# Substitutions in a helical minibinder against PolC-type DNA polymerase III

The starting design was a 69-residue minibinder with two helices joined by a loop, modelled against PolC-type DNA polymerase III from Coriobacteriia. All structures, and all judgments of whether binding rose, fell or held, were computed rather than measured.

Target sequence: MSAEKTPCISAIDTTNFARQIVLDFEFAPVPKQRQRRGLRNEIIEVGAVKLDYHGNVMGEFSQFVQTEYAEGVAYPVRELTGISAVDTAMADPLYVVMKRLNDWIGRYSAQIVCWSGTDRRQLLTECQAKHIDYAAFPTDWADLQAFYTSIMDVGSHGRVSLSDAATWFGIEFDESTGHAHSALADAHVTAKLLKQMMDGNYRVSPRAQEIRQRWGMGERAQTRLSSKCPELSDLLLKLKAEGR

Starting binder sequence: MLSEEELLDRIDRLEDIEEDLRELQSDFTSDPENTPEEKQDFEAFARFMMHMIYDLLDPRFDELFRARR

The two are predicted to dock like this:
């Protein structure tokens, strides 16, 4: 039996890979009545930035993805991402986009870097649901969120968002490369944060101290919210039951 | 030592909680009767809950995919 290449989460490894591929997806929800094989979302946009061993940008990839089960881009997704139903309707399906992405990554050893593990979960789930072969895709993935959550010392109070980390280091989203919060724009911000990690340039700023203070208030905020939003307390109870 | 069926059930329940939380967050944030301070409180609490959700979800998801090899 041949070994199956399945992506796994590992530490960021800036020395054993010729390339770091910073990857970001945008998603659209699948309506509940259309959900099959665990697929609750579909990828609607792929953005990627290829980095050399110094963390310098060597190339970019940006593609919309045609959906199969999401009924176009719903109004809330369009407002958050700027991606329209026309964009996804005119796009190629995921298996075509994945082949192009893999060809673009090339033959050099590559580690995939995402902000969080959400993108890996989505890709694996969607490829399995759609019978898309991902054996040739790079199998070493790393999550940059874990590193930045650790150095901001907020791990027990949440996970650092990409936008908060960007604020921490004075990195702005470049809207000239597309719509607000495009996959490529997010990939570039993630790549800049990866570069700062590689250079050891992640010192806490005075502005970041304000963010850290508000970050630590999350669990305490439950008490203030419980009477105003009892549904939130109900969700917390369900979640605690899953953790037993 | 969860069975595949138990893993799928737990993953489903955790993803339901995640979806419900995102819906509540959208509703709360868009409601003009909620103050900016209350919206900031909700955002902070949602980050706390998402952290808990993903800490439970990620290992179960990895276990499921190993079992399907």
């Amino acid at each position: 039996m041949s070994a199956e290449k399945t992506p796994c989460i590992s530490a960021i490894d800036t020395t054993n890979f010729a390339r770091q591929i910073v990857l970001d997806f945008e998603f659209a929800p699948v309506p509940k009545q259309r959900q099959r094989r665990g697929l609750r979302n579909e990828i609607i946009e792929v953005g990627a930035v290829k980095l050399d061993y110094h963390g310098n940008v060597m190339g970019e990839f940006s593609q919309f993805v045609q959906t199969e089960y999401a009924e176009g881009v719903a109004y809330p997704v369009r407002e958050l991402t700027g991606i329209s139903a026309v964009d996804t309707a005119m796009a190629d399906p995921l298996y075509v986009v994945m082949k192009r992405l893999n060809d673009w990554i090339g033959r050099y050893s590559a580690q995939i870097v995402c902000w969080s593990g959400t993108d890996r979960r989505q890709l694996l789930t969607e490829c399995q649901a759609k019978h898309i072969d991902y054996a040739a895709f790079p199998t070493d993935w790393a999550d940059l969120q874990a590193f930045y959550t650790s150095i901001m010392d907020v791990g027990s109070h949440g996970r650092v968002s990409l936008s908060d980390a960007a604020t921490w280091f004075g990195i702005e989203f470049d809207e000239s490369t597309g719509h607000a919060h495009s996959a490529l724009a997010d990939a570039h911000v993630t790549a800049k944060l990866l570069k700062q990690m590689m250079d050891g340039n992640y010192r806490v700023s005075p502005r970041a101290q304000e963010i850290r203070q508000r970050w630590g208030m999350g669990e305490r905020a439950q008490t203030r919210l419980s009477s105003k939003c009892p549904e939130l307390s109900d969700l917390l109870l369900k979640l605690k039951a899953e953790g037993r | 030592m969860l069975s595949e069926e138990e893993l799928l059930d737990r993953i489903d329940r955790l993803e339901d909680i995640e979806e419900d939380l995102r819906e509540l967050q959208s509703d709360f944030t868009s409601d003009p009767e909620n103050t900016p301070e209350e919206k900031q409180d909700f955002e902070a609490f949602a980050r706390f809950m998402m952290h808990m959700i993903y800490d439970l979800l990620d290992p179960r998801f990895d276990e499921l995919f190993r079992a399907r090899r």

Both binder helices lay against a helical stretch near the target's C terminus, where binder I17, L21, L24, F28, F42, F45, M49 and M52 covered target L225, L232, L235, L236 and L239. On the first helix, binder D12, E15, D16 and E19 gathered around target R40. On the second, binder D55, D58 and D62 paired with a basic patch formed by target R120, R121 and R159.

Each trial changed the best binder so far, called the parent.

## Trial 1: Positions 42 and 47

The substitutions were F to Y at position 42 and R to V at position 47, both on the second helix. Binder F42 had rested on target L225 and L232, and binder R47 on target W215. The predicted verdict on binding: much worse, so the parent stayed.

Binder Y42 kept the same leucine contacts, V47 met target I211 instead of W215, and binder H51 lost its hydrogen bonds to target G155 and R159. A hydroxyl among leucines or a short, branched residue in the helix could each have been costly.

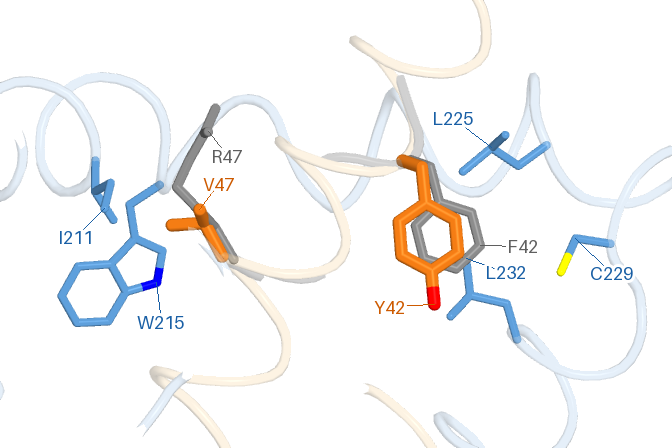
F to Y at position 42 and R to V at position 47 near target I211, W215, L225 and L232, with the parent laid onto the new pose, old side chains gray, new ones orange and target residues blue. In every panel, a dashed line is a polar contact in that particular model; the discussion ignores those that don't recur across predictions.

## Trial 2: Positions 18 and 56

The binder was altered by E to W at position 18 and L to E at position 56. Its E18 had only grazed target R121, while its L56 lay against target E242 and G243. The modelled grip loosened greatly, and the pair was dropped.

Binder W18 found no lasting partner, and E56 kept only target G243. Placing a carboxylate beside target E242 probably caused repulsion, although the tryptophan may have contributed too.

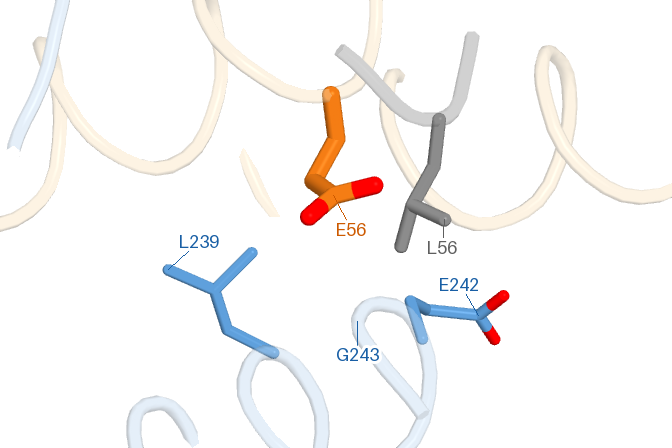
L to E at position 56, beside target L239, E242 and G243.

## Trial 3: Positions 48 and 51

This trial combined F to W at position 48 with H to N at position 51, midway along the second helix. Binder F48 had touched target H157 and E219, and binder H51 had hydrogen-bonded to target R159 and the G155 backbone. The model expected binding to rise, and the variant became the parent.

Binder W48 kept target E219 and reached L236, while binder N51 preserved both hydrogen bonds with a smaller side chain. The larger ring plausibly joined the target's leucine surface better, but the two effects were not separated.

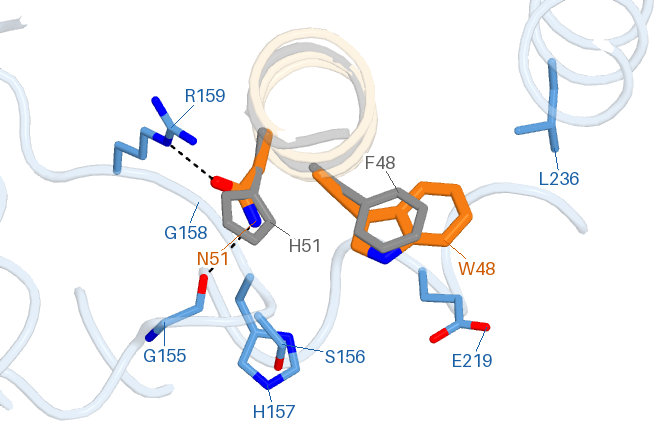
F to W at position 48 and H to N at position 51, with target G155, H157, R159, E219 and L236.

## Trial 4: Positions 16 and 49

Next came D to E at position 16 and M to L at position 49. Binder D16 had formed a salt bridge with target R40, and binder M49 had nestled among target L232, L235, L236 and L239. The pair weakened predicted affinity and was not kept.

Binder E16 hardly touched target R40, and binder L49 retained only target L236 and L239. Both substitutions preserved chemical class, so geometry was the likely problem: glutamate is longer than aspartate, and branched leucine lacks methionine's flexible reach.

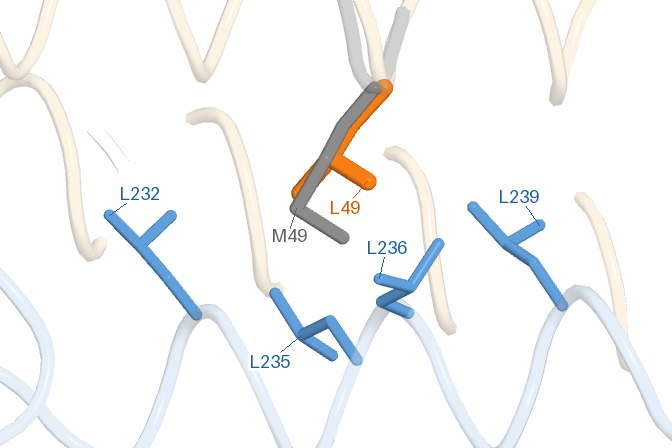
M to L at position 49, among target L232, L235, L236 and L239.

## Trial 5: Positions 13 and 54

The substitutions were R to F at position 13 and Y to T at position 54. Binder R13 had paired with target E242, while Y54 brushed target R121 and R159. In this variant, the computed interaction was greatly weakened, and the parent stood.

Binder F13 lay against target K238 and E242, and binder T54 had no stable contact. The binder also shifted, and its D12 lost a backbone hydrogen bond with target R40. Losing the salt bridge to target E242 may have unseated the first helix, though threonine's poor fit to helices could also have mattered.

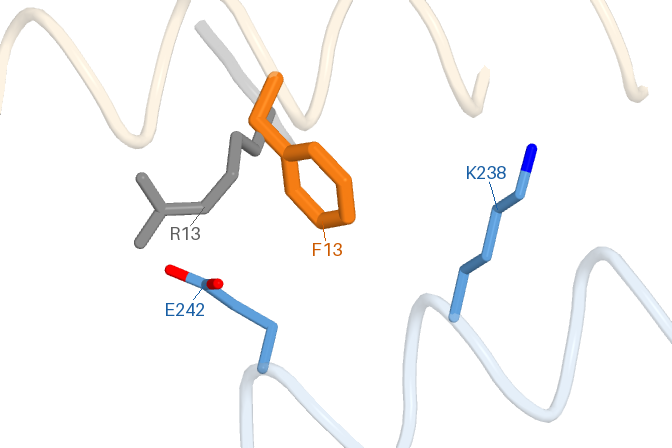
R to F at position 13 near target K238 and E242, with the parent laid onto the new pose.

## Trial 6: Positions 16 and 24

The first helix received D to Y at position 16 and L to E at position 24. Binder D16 had paired with target R40, and binder L24 had touched target E231 and L235. The computed verdict: binding worsened sharply, and both were discarded.

The variant could not be placed reliably, so its contacts were unknown. The parent's structure suggested two possible penalties: a lost salt bridge, and a negative charge set between a target leucine and glutamate.

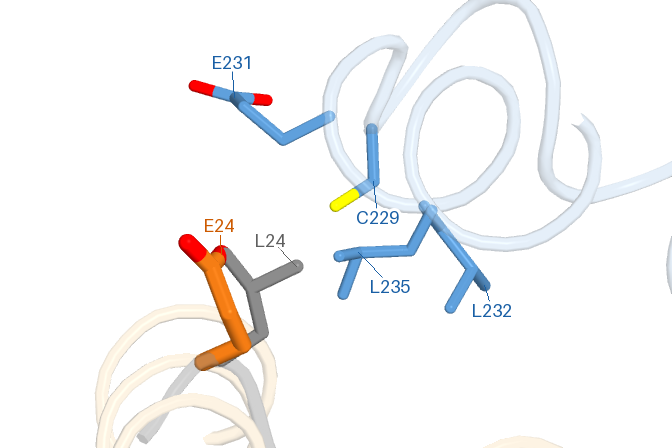
L to E at position 24 near target C229, E231, L232 and L235, with the variant laid onto the parent's pose.

## Trial 7: Position 48

The binder was altered by W to N at position 48, where the ring had contacted target E219 and L236. Its predicted grip loosened, so tryptophan stayed.

Binder N48 only skimmed target H157 and G218. Nearby, binder R47 left target W215, and binder N51 lost its hydrogen bond to target R159. A large ring here appeared both to fill space and to support neighbouring contacts.

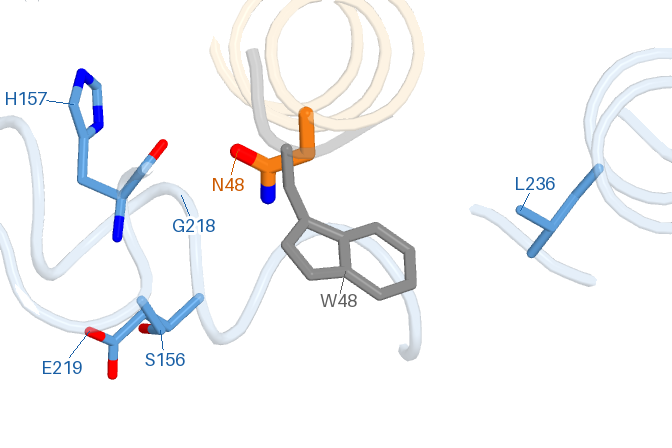
W to N at position 48, with target H157, G218, E219 and L236.

## Trial 8: Position 41

The substitution was D to N at position 41, early in the second helix. Binder D41 had sat against target A221 and L225 and formed a salt bridge with R224. The model expected binding to fall, and the parent was retained.

Binder N41 made only glancing contact with these residues. Since asparagine is nearly the same size as aspartate but neutral, the charge pairing with target R224 was probably what mattered.

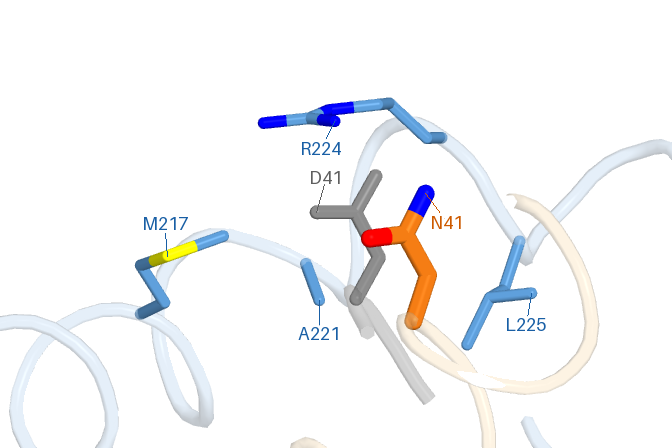
D to N at position 41, beside target M217, A221, R224 and L225.

## Trial 9: Positions 34 and 47

This trial made N to T at position 34 and R to K at position 47. Binder N34, in the loop, had hydrogen-bonded to target K228, and binder R47 had leaned on target W215. The pair left predicted affinity about as it was and was not carried forward.

Binder T34 lost the hydrogen bond, while K47 still lay on target W215. The loop contact therefore seemed dispensable, and lysine's long chain apparently stood in for arginine's.

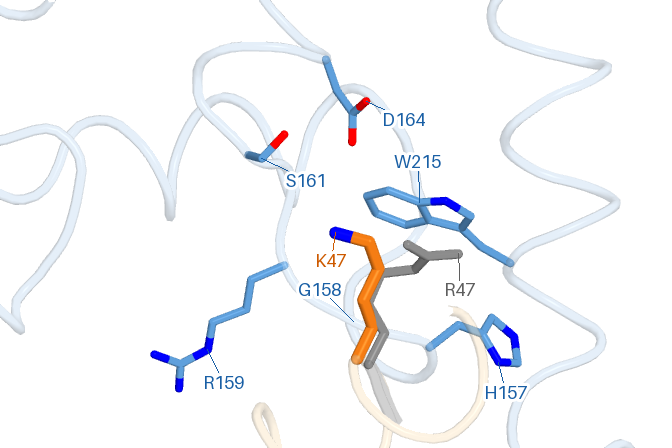
R to K at position 47, near target G158, D164 and W215.

## Trial 10: Position 56

The substitution was L to A at position 56, trimming the side chain that met target E242 and G243. In this variant, the modelled interaction was roughly preserved, and the parent stayed.

Binder A56 made no lasting contact, while binder R47 gained a salt bridge to target D164. The leucine's packing seemed to add little, suggesting that trial 2 had suffered from the added charge or the accompanying tryptophan.

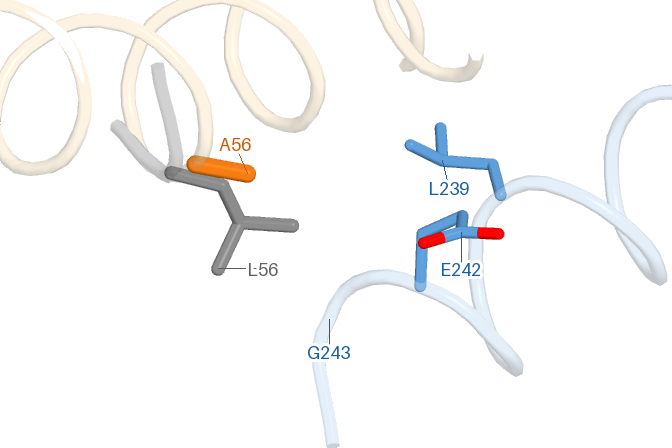
L to A at position 56, beside target L239, E242 and G243.

## Trial 11: Positions 10 and 45

The substitutions were R to N at position 10 and F to H at position 45. Binder R10 had scarcely reached target E242, whereas F45 sat among target Q222, L225, L232 and L236. The predicted verdict on binding: far worse, so neither was kept.

No dependable pose emerged, so contacts could not explain the result. Burying a polar imidazole among leucines was one plausible cause, but an effect from position 10 could not be excluded.

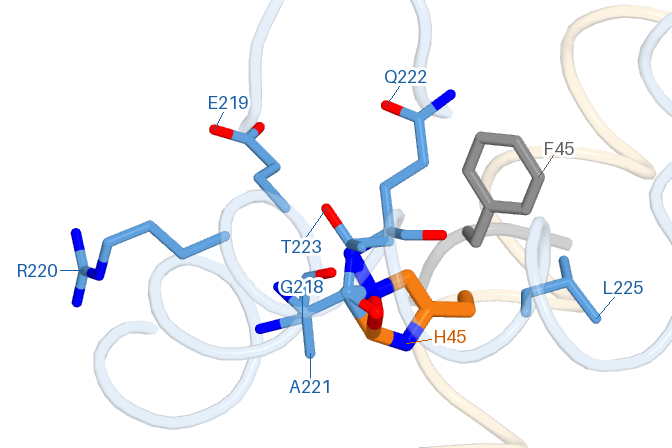
F to H at position 45, near target G218, A221, Q222 and L225.

## Trial 12: Positions 12 and 44

The binder was altered by D to H at position 12 and A to K at position 44. Its D12 had held target R40 through a salt bridge and a backbone hydrogen bond, and its A44 had grazed target R214 and G218. The computed grip loosened, and the parent remained.

Binder H12 hardly engaged target R40. Binder K44 gained a hydrogen bond to the target R214 backbone, but binder R47 left target W215 and binder N51 lost its bond to target R159. The long lysine may have disturbed its neighbours, though its effect was not isolated.

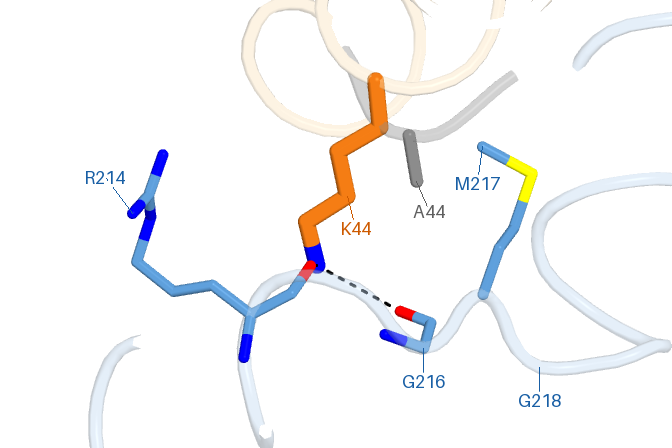
A to K at position 44, beside target R214, G216, M217 and G218.

## Trial 13: Positions 45 and 62

This trial paired F to A at position 45 with D to E at position 62. Binder F45 had contacted target Q222, L225, L232 and L236, and binder D62 had paired with target R120. The model expected binding to rise, and this variant became the parent.

Binder A45 sat against target A221 and Q222, and binder E62 kept the salt bridge. Binder W48, M52 and F65 gained contacts with target G218, L236 and R121, respectively. Small, nonpolar alanine may have let the helix settle without the burial cost of histidine, although the longer acid could also have been responsible.

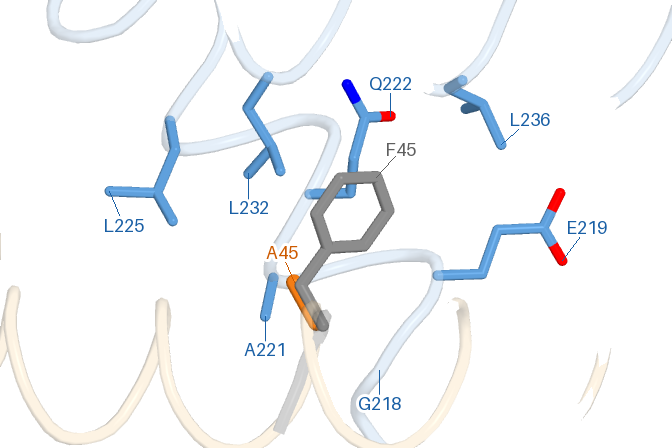
F to A at position 45, with target A221, Q222, L225, L232 and L236.

## Trial 14: Position 54

The substitution was Y to E at position 54, where the tyrosine had rested on target R159. It improved predicted affinity and was carried into the new parent.

Binder E54 still touched target R159 and added a salt bridge to R121, while binder R60 gained a hydrogen bond to the target E242 backbone. This lone substitution earned the credit, most likely because an acid complemented the target's arginine patch.

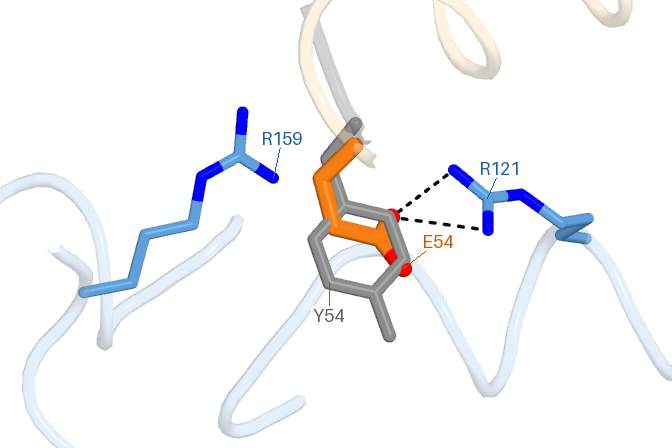
Y to E at position 54, with target R121 and R159.

## Trial 15: Position 56

The substitution was L to Y at position 56, where leucine still lay against target E242 and G243. In this variant, the predicted interaction was essentially preserved, so the parent stayed.

Binder Y56 additionally reached target L239, but binder M52 lost target L236. With alanine and tyrosine both tolerated, size seemed to matter little here.

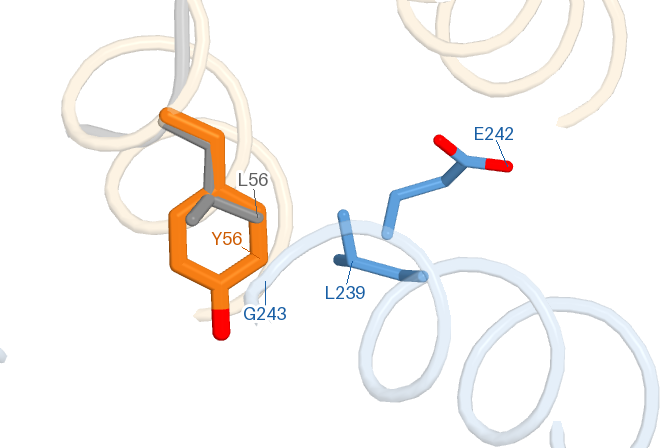
L to Y at position 56, beside target L239, E242 and G243.

## Trial 16: Positions 8 and 54

The substitutions were L to R at position 8 and E to D at position 54. Binder L8 had no regular partner, while E54 engaged target R121 and R159. The modelled verdict: binding worsened, and the pair was dropped.

Binder R8 also found no partner, and D54 formed salt bridges with both target arginines, so the contacts did not explain the decline. Aspartate's lower helix propensity, or extra positive charge near a basic target surface, might have played a part.

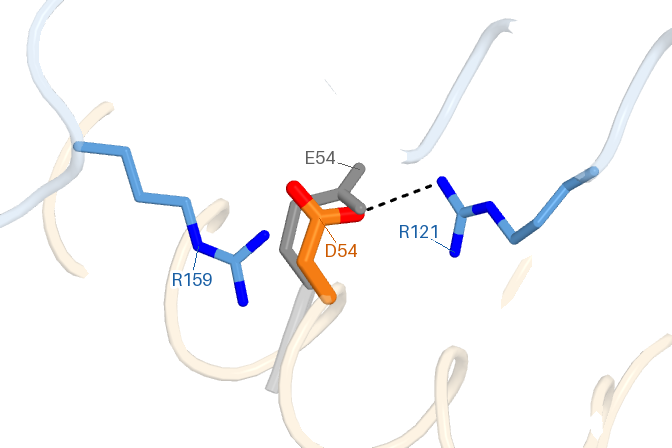
E to D at position 54, with target R121 and R159.

## Trial 17: Position 12

The binder was altered by D to G at position 12, removing an acid that had bonded to target R40. Its predicted grip stayed about the same, and the parent was kept.

Binder G12 made only faint contact with target R40. Binder E15, D16 and E19 probably sufficed to hold that arginine, so losing the aspartate alone was unlikely to explain trial 12.

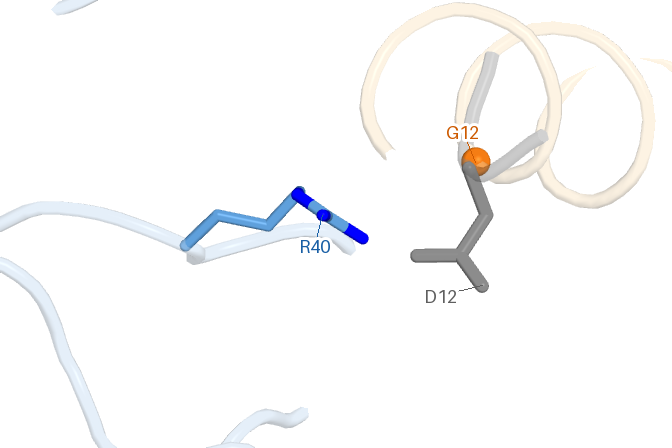
D to G at position 12, beside target R40.

## The resulting design and what the target wants

The best design came from trial 14 and was predicted to bind far better than the start. It carried F to A at position 45, F to W at position 48, H to N at position 51, Y to E at position 54 and D to E at position 62.

Final binder sequence: MLSEEELLDRIDRLEDIEEDLRELQSDFTSDPENTPEEKQDFEAAARWMMNMIEDLLDPRFEELFRARR

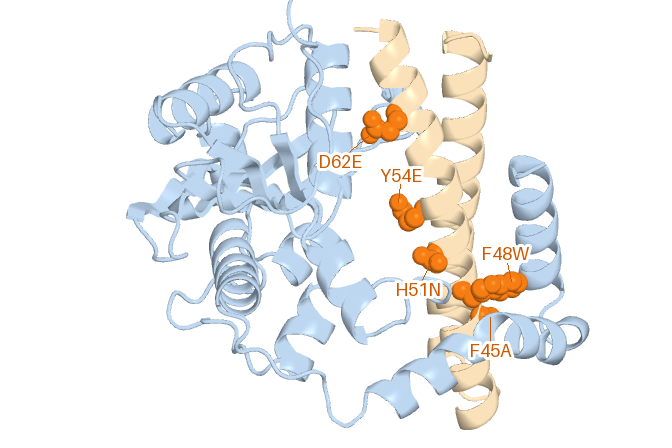
The final complex, with the target pale blue, the binder pale orange and side chains that differ from the start as orange spheres.

The predictions favored a nonpolar face over the target's leucines, built from binder I17, L21, L24, F28, F42, M49 and M52, with a large aromatic at position 48. The preferred design also had a small residue at position 45 and a compact hydrogen-bonding one at position 51, though neither was tested alone.

Around that core, the predictions favored acids facing target arginines. The clearest cases were binder D41 against target R224 and binder E54 against target R121 and R159, accompanied by binder D55, D58 and E62 and by the first helix's acids around target R40. Binder positions 12, 34 and 56 tolerated some change, and position 47 accepted lysine for arginine.

The predictions argued against neutralizing binder position 41 or putting a small polar residue at position 48. Less certainly, because these substitutions came in pairs, they disfavored acids at positions 24 and 56 beside target glutamates, polar rings at positions 42 and 45, lysine at position 44, and replacing binder R13, D16 or M49.